The target is a cyclic nucleotide-binding domain-containing protein from Mesangiospermae.

Target sequence: MDEHLLYEICDRLKQVLYTKNSFVIGEGDPVDDILFIVRGKLLTTTKADLSDFMNYDYLKAGDFCGQELLTWALVPHSSSNRPISTRTVQALSEVVAFALTADDLKSIASNSQFRMNLISFAEDR

Starting minibinder: MRERRPLLKRLLKVVDEAVKNDDESSIDAIYEGLSALFDALGYRLDPALTYSLAKFLFYIYRDRRRRRRRRRRSR

Backbone model:
Amino acid sequence: MDEHLLYEICDRLKQVLYTKNSFVIGEGDPVDDILFIVRGKLLTTTKADLSDFMNYDYLKAGDFCGQELLTWALVPHSSSNRPISTRTVQALSEVVAFALTADDLKSIASNSQFRMNLISFAEDR
Amino acid sequence: MRERRPLLKRLLKVVDEAVKNDDESSIDAIYEGLSALFDALGYRLDPALTYSLAKFLFYIYRDRRRRRRRRRRSR
């Protein structure tokens, strides 16, 4: 991991706010951001693939979501649509988070060290 | 300048060990390493944000390790 990578992540994070009961993303929606949760609580409902059971989980301060963008950023499809979420995320309280957009992630992924980490992640699928 | 590189190498070692042990308590150690690196870079981030990034690093590398273990069992 290169220190320039950490600079780029930190410089591109944008604070976002969600009101109680609002939806961050719904199943079937395009994933536009990785969200790093700073405050609040969210409910994640996964209508898992055919091999898994339905799962419910909570996100809280210190958690993140939107990891589908990691594999998307590695595929050469700059003109392709965003990945589609297989989960619904709903704020259960006011939520403070920081967003890293898909466009920013793709820009950051041009860094060779970060790209190698993402490639390793994708190859292990 | 060079003070940052030793911190980065230490952070990467901590992540690798945490993942090898599959030990969620090691996220705290990743957090401490990441926090020290951010301090050296001049960032003043909310501790919860730094922890979220530490957890992000842990799960990416853990998921990679779990997928490799599945591939070894599946022939």

Every structure and change in binding described here is a computed prediction; none was measured.

## Trial 1: A48T

A48T altered a residue in the binder's third helix that rested against target V38. The substitution was predicted to be neutral, and the starting design remained the incumbent, the design to beat. Threonine kept V38 and reached target A61, suggesting room for a slightly larger side chain but little reward for it.

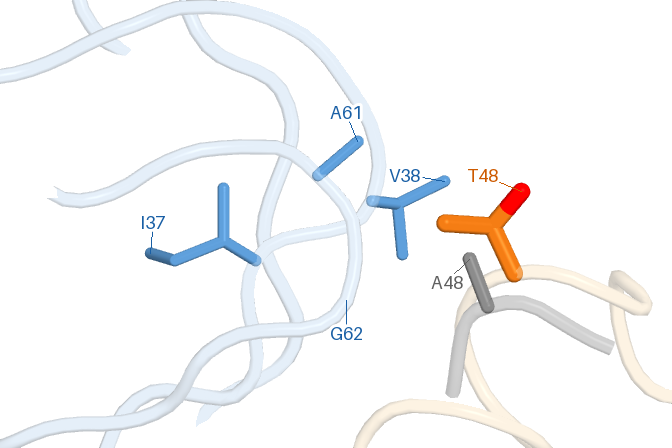
A48T near target V38 and A61, with the old side chain gray, the new one orange and target residues blue. These views use one predicted model apiece and draw its polar contacts as dashes; a bond that most other predictions lack is treated as absent in the text.

## Trial 2: F56T

Binder F56, also in helix 3, sat among target I34, F36, F64 and L70. With F56T, the design was expected to be a much weaker binder and was discarded. No reliable binding arrangement emerged. A small, polar threonine probably could not fill the hydrophobic space that the phenyl ring had occupied.

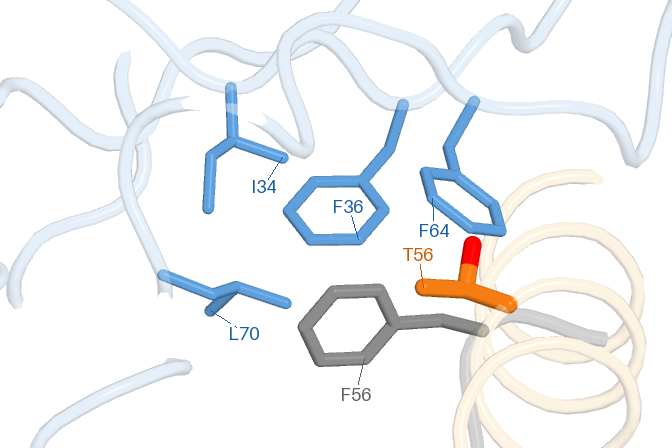
F56T, with the variant laid onto the earlier design's pose, among target I34, F36, F64 and L70.

## Trial 3: R71I

R71I replaced an arginine near the end of helix 3 that only grazed target D124. The variant ranked level with the incumbent and was not kept. Isoleucine made no persistent contact with the target, so this position appeared to contribute little.

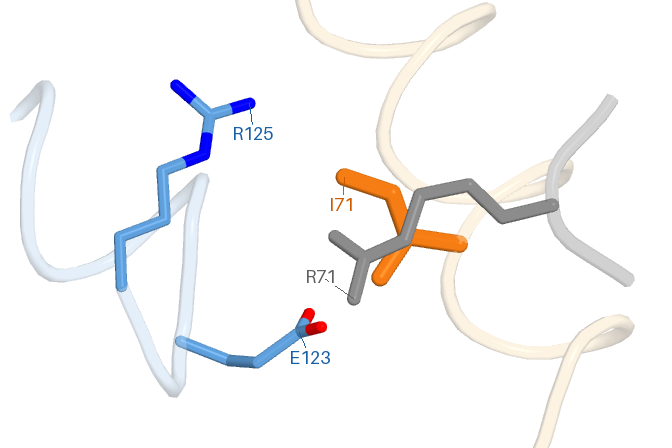
R71I, with the old binder laid onto the new pose, near target E123 and R125.

## Trial 4: L49Y/F56W

L49Y/F56W enlarged two helix 3 residues: L49, which touched target L13, F36 and F98, and F56, which met I34, F36, F64 and L70. The pair ranked far lower and was dropped. The complex could not be modelled with confidence. Larger rings may have crowded these hydrophobic sites, though neither substitution could be blamed individually.

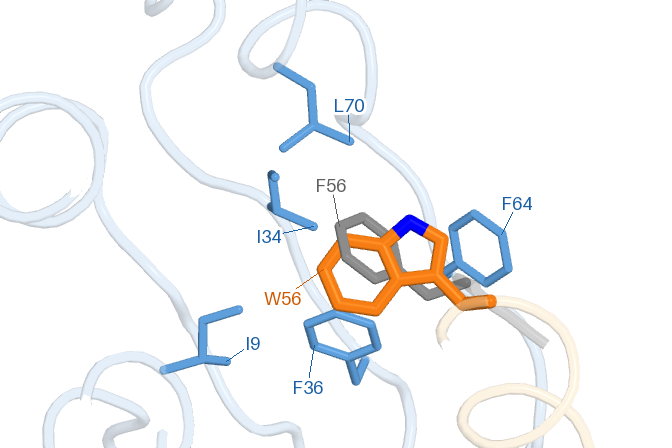
F56W among target I9, I34, F36, F64 and L70.

## Trial 5: L41F

In the binder's second helix, L41 lay against target Y7. L41F was predicted to be neutral, leaving the incumbent in place. The ring retained Y7 and added target E3, while binder L12 lost touch with target M1. The gain and loss may have offset each other.

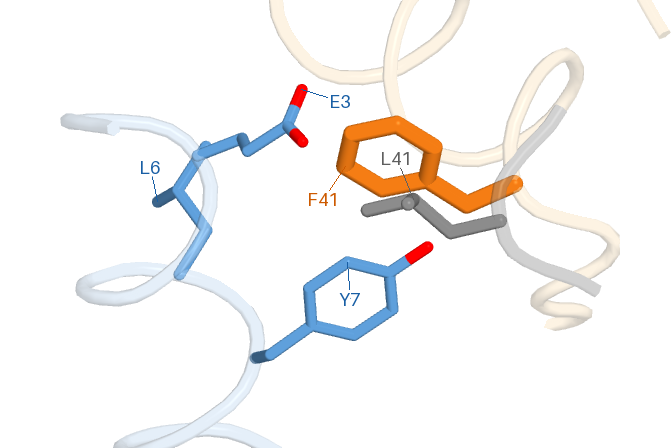
L41F beside target E3, L6 and Y7.

## Trial 6: L49I

L49I changed only the branching of the binder side chain that met target L13, F36 and F98. It was predicted to be deleterious and was rejected. The variant had no dependable placement on the target. Isoleucine is as large and about as hydrophobic as leucine but branches closer to the backbone, so shape probably mattered here.

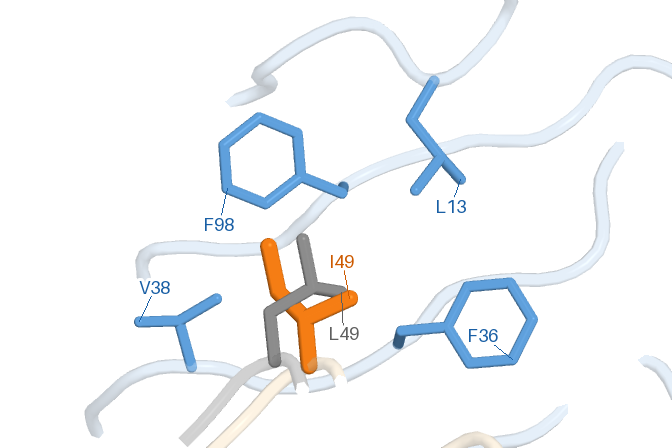
L49I among target L13, F36, V38 and F98.

## Trial 7: K55Q

K55, on helix 3, formed a salt bridge with target D63. The K55Q variant ranked lower and was set aside. Its position on the target was uncertain. Glutamine can hydrogen-bond but carries no charge, so losing the attraction to the aspartate was the likely cost.

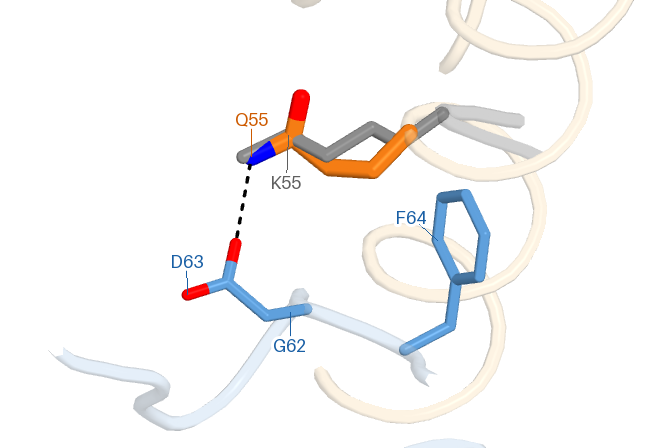
K55Q next to target G62, D63 and F64.

## Trial 8: L41M

L41M returned to the helix 2 leucine that contacted target Y7. This variant was expected to be a stronger binder and became the incumbent. Methionine touched the same tyrosine, so the contacts alone did not explain the gain. Its flexible, unbranched chain may have fitted the ring better than either leucine or phenylalanine.

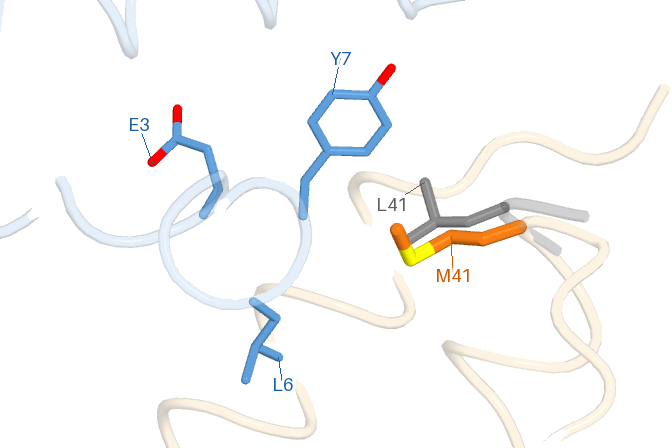
L41M beside target E3, L6 and Y7.

## Trial 9: S52N/Y61F

S52N/Y61F combined two helix 3 substitutions. S52 nestled against target F36 and G62 and hydrogen-bonded to the backbone of target D63, whereas Y61 had no lasting contact. The pair was predicted to be strongly deleterious and was discarded. No trustworthy complex was obtained. Asparagine may have been too large so near the target backbone, but its effect was not separated from that of Y61F.

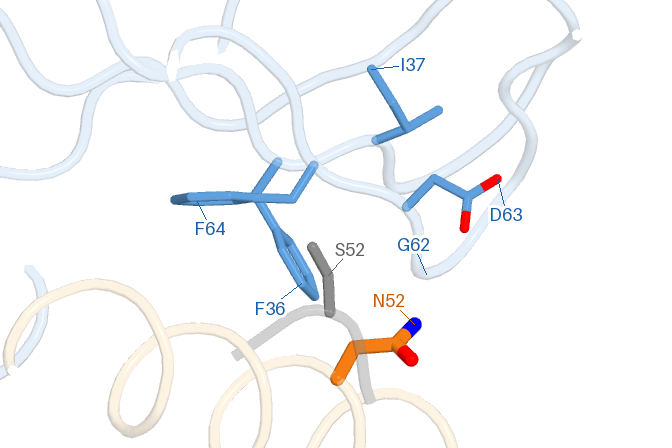
S52N near target F36, G62 and D63.

## Trial 10: L8M

L8, in the binder's first helix, touched target E3 in the incumbent. L8M ranked about the same and was not adopted. Methionine instead met target M1, D2 and L6, while binder L12 reached target F121 and binder Y61 reached target L118. More contacts did not automatically mean better predicted binding.

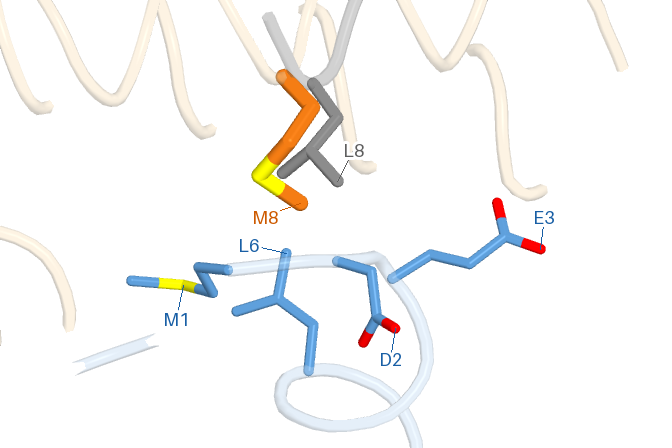
L8M beside target M1, D2, E3 and L6.

## Trial 11: F38V

F38V shrank the helix 2 residue that leaned on target C10. The predicted effect was neutral, and the incumbent stood. Valine no longer held a contact with the target, although binder R4 picked up target E3. Unlike F56, this phenylalanine seemed dispensable.

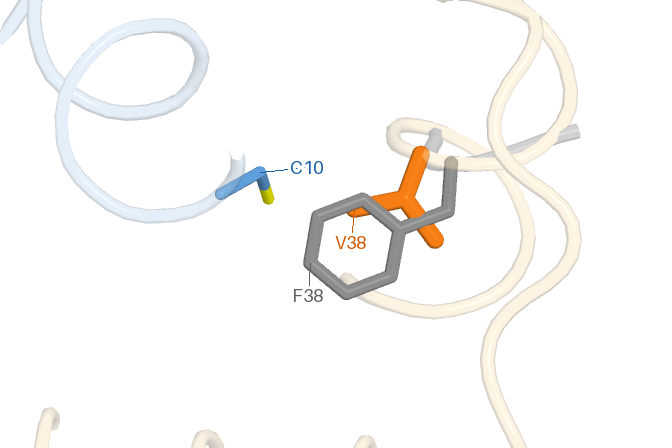
F38V near target C10.

## Trial 12: Y51R/K55I

Y51R/K55I replaced binder Y51, which covered target G62, and K55, which paired with target D63 and lay along F64. The design ranked far lower and was rejected.

Both new residues merely brushed the target, and the binder moved. Its F56 lost target I34 and its I60 lost target L70. Its R64 and R67 reached target S120 and D124, but its own D63 also approached the like-charged D124. Losing the salt bridge probably contributed, as with K55Q, though Y51R may have shared the blame.

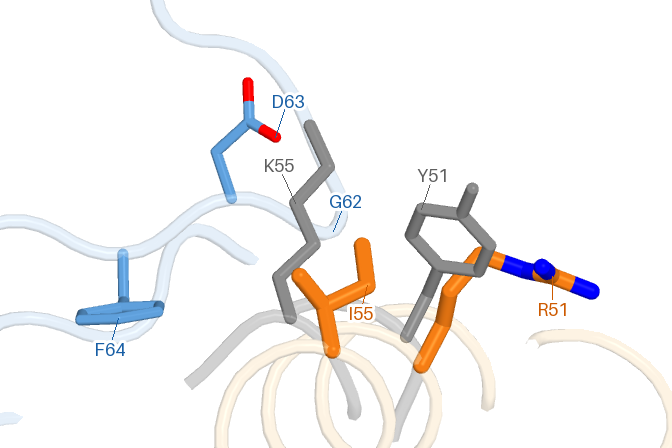
Y51R and K55I beside target G62, D63 and F64.

## Trial 13: L12E/I60F

L12E/I60F changed L12 in helix 1, which had no consistent target contact, and I60 in helix 3, which touched target L70. Together they were predicted to be beneficial, and both entered the incumbent.

E12 lay against target M1 and hydrogen-bonded to its backbone. F60 kept target L70 and extended to L74, A109 and F114. Binder R4, Y61 and R64 also gained target E3, L118 and L74, respectively. Fuller coverage of a hydrophobic patch by the ring was a plausible reason, but neither substitution was tested alone.

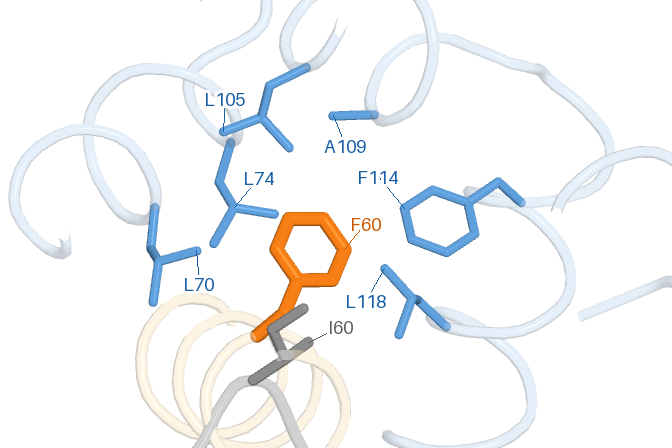
I60F among target L70, L74, A109 and F114.

## Trial 14: L34V/L49F

L34V/L49F altered L34 in helix 2, which contacted target L6, and L49, with its partners L13, F36 and F98 on the target. The variant was expected to be a weaker binder and was not kept.

V34 fell out of contact, while F49 retained all three partners. Binder E12 lost its hydrogen bond, and binder Y43 and Y61 lost target C10 and F114, respectively. Either the shortened side chain or the bulkier ring could have disturbed the fit.

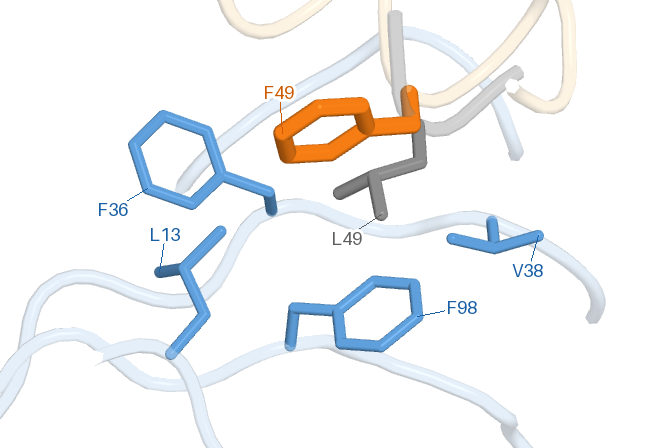
L49F among target L13, F36, V38 and F98.

## Trial 15: R64M

Binder R64, on helix 3, ran alongside target L74 and R115. R64M ranked no higher or lower to speak of, so arginine stayed. Methionine preserved both contacts, suggesting that the charge was not essential. Elsewhere, binder R67 gained a hydrogen bond to the backbone of target L74, and binder E12 lost its bond to target M1.

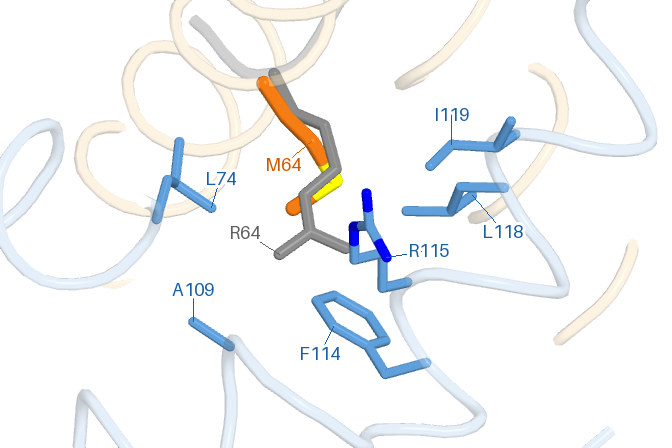
R64M near target L74, F114 and R115.

## Trial 16: R67L

One helical turn farther along, R67 touched target L74 and V75. R67L ranked higher and became the incumbent. Leucine kept only L74; binder D63 gained a hydrogen bond to target T71, and binder Y61 lost target F114. A nonpolar side chain probably suited this hydrophobic surface better than a charged one, and the new bond may have helped.

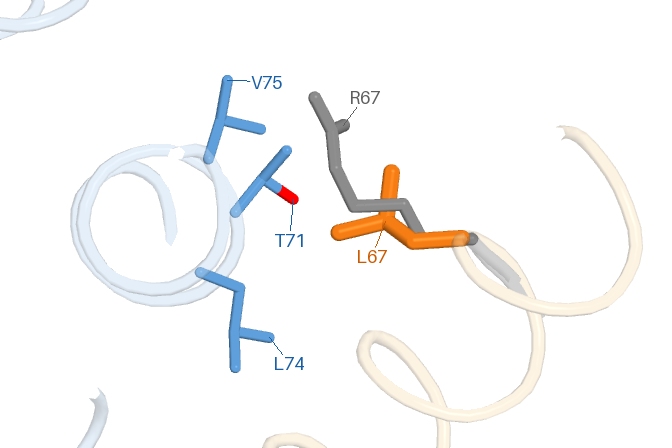
R67L beside target T71, L74 and V75.

## Trial 17: L8Q/L37F

L8Q/L37F replaced binder L8, then against target D2 and E3, and L37 in helix 2, against target L6. The combination was predicted to be deleterious and was dropped. Q8 only skimmed target M1, D2 and E3, while F37 kept L6 and added E3. Looser packing by the polar glutamine or crowding by the ring could each have been responsible.

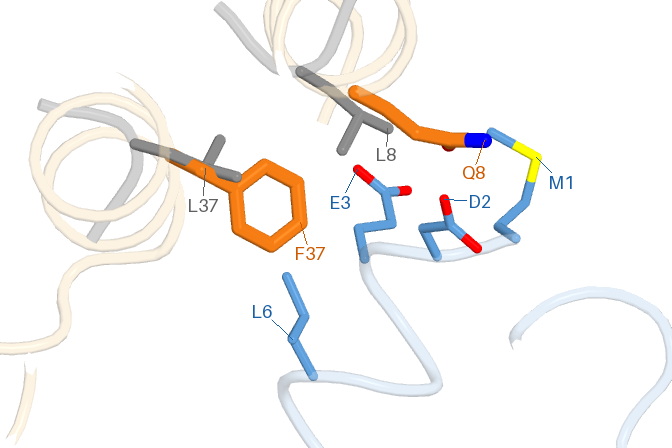
L8Q and L37F near target M1, D2, E3 and L6.

## Trial 18: L34I/A48S

L34I/A48S changed binder L34, on target L6, and binder A48, which by then touched target V38 and A61. The pair ranked lower, and the incumbent was retained.

S48 kept both partners, but I34 hardly reached L6. Binder L37, Y43 and D46 lost target L6, C10 and V38, respectively, although binder F56 regained target I34. As with L34V, a side chain branching near the backbone covered L6 poorly, but both were tested only alongside another substitution.

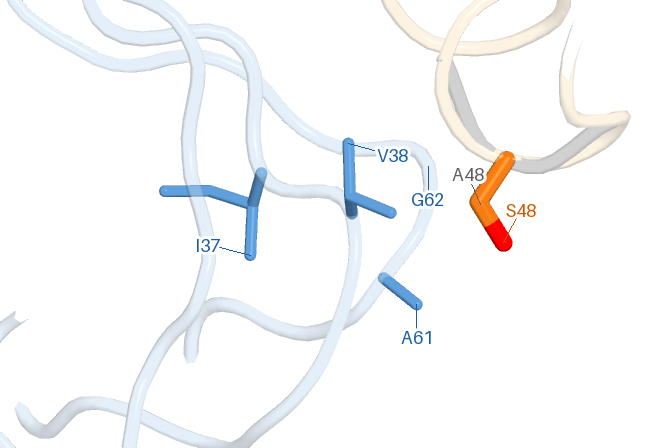
A48S near target V38 and A61.

## Trial 19: S52A

S52A removed the hydroxyl from binder S52, which touched target F36 and G62 and hydrogen-bonded to the backbones of G62 and D63. It was predicted to be neutral, and serine remained. Alanine lost the bond to D63 but kept the packing and the backbone-to-backbone bond with G62. Considered with the S52N variant, this suggested that small size mattered more than the hydroxyl.

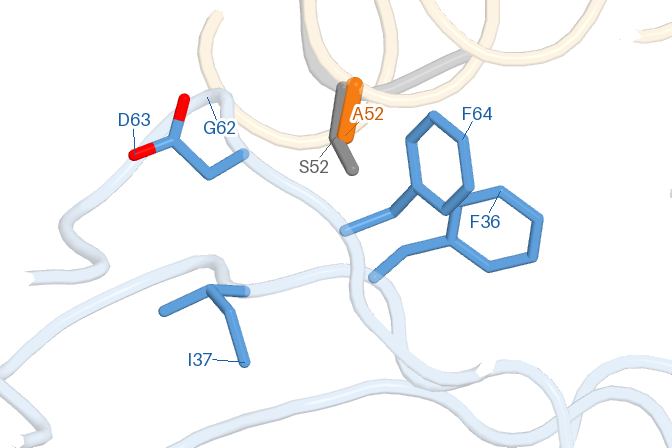
S52A near target F36, G62 and D63.

## What the target wants from a binder

The best design carried L12E/L41M/I60F/R67L. It ranked far higher than the starting design, and its interface was predicted with confidence.

Final sequence: MRERRPLLKRLEKVVDEAVKNDDESSIDAIYEGLSALFDAMGYRLDPALTYSLAKFLFYFYRDRRRLRRRRRRSR

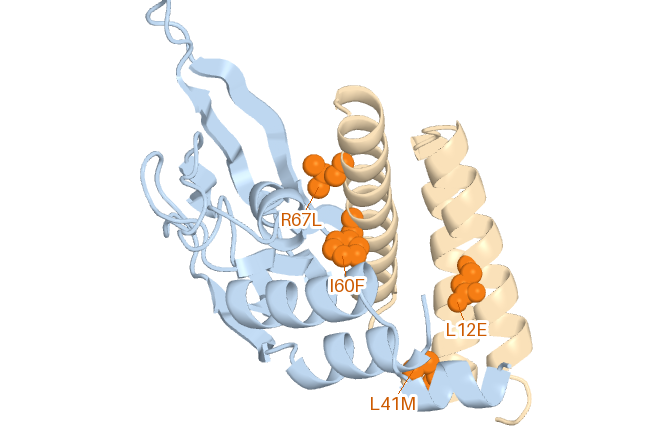
The final complex, with the target pale blue, the binder pale orange and side chains that differ from the start as orange spheres.

The predictions favored a closely fitted hydrophobic core on binder helix 3: leucine at 49 against target L13, F36 and F98, and phenylalanine at 56 against target F36, F64 and L70. Between them, they favored a small residue at 52 and lysine at 55 to pair with target D63. Farther along, nonpolar side chains suited the surface around target L74, with leucine at 67 and phenylalanine at 60, although the latter was only tested together with glutamate at 12, beside target M1.

On helix 2, the predictions favored methionine at 41 against target Y7 and, less certainly, leucines at 34 and 37 against target L6. Binder positions 38, 48, 64 and 71 each tolerated a substitution without gain, as did position 8 with methionine.

The changes to avoid, by these predictions, were reshaping L49, shrinking F56 and removing the charge of K55. Paired substitutions also cautioned against enlarging residue 52 or 56. Preserving the fit of this core appeared to matter more than simply adding contacts.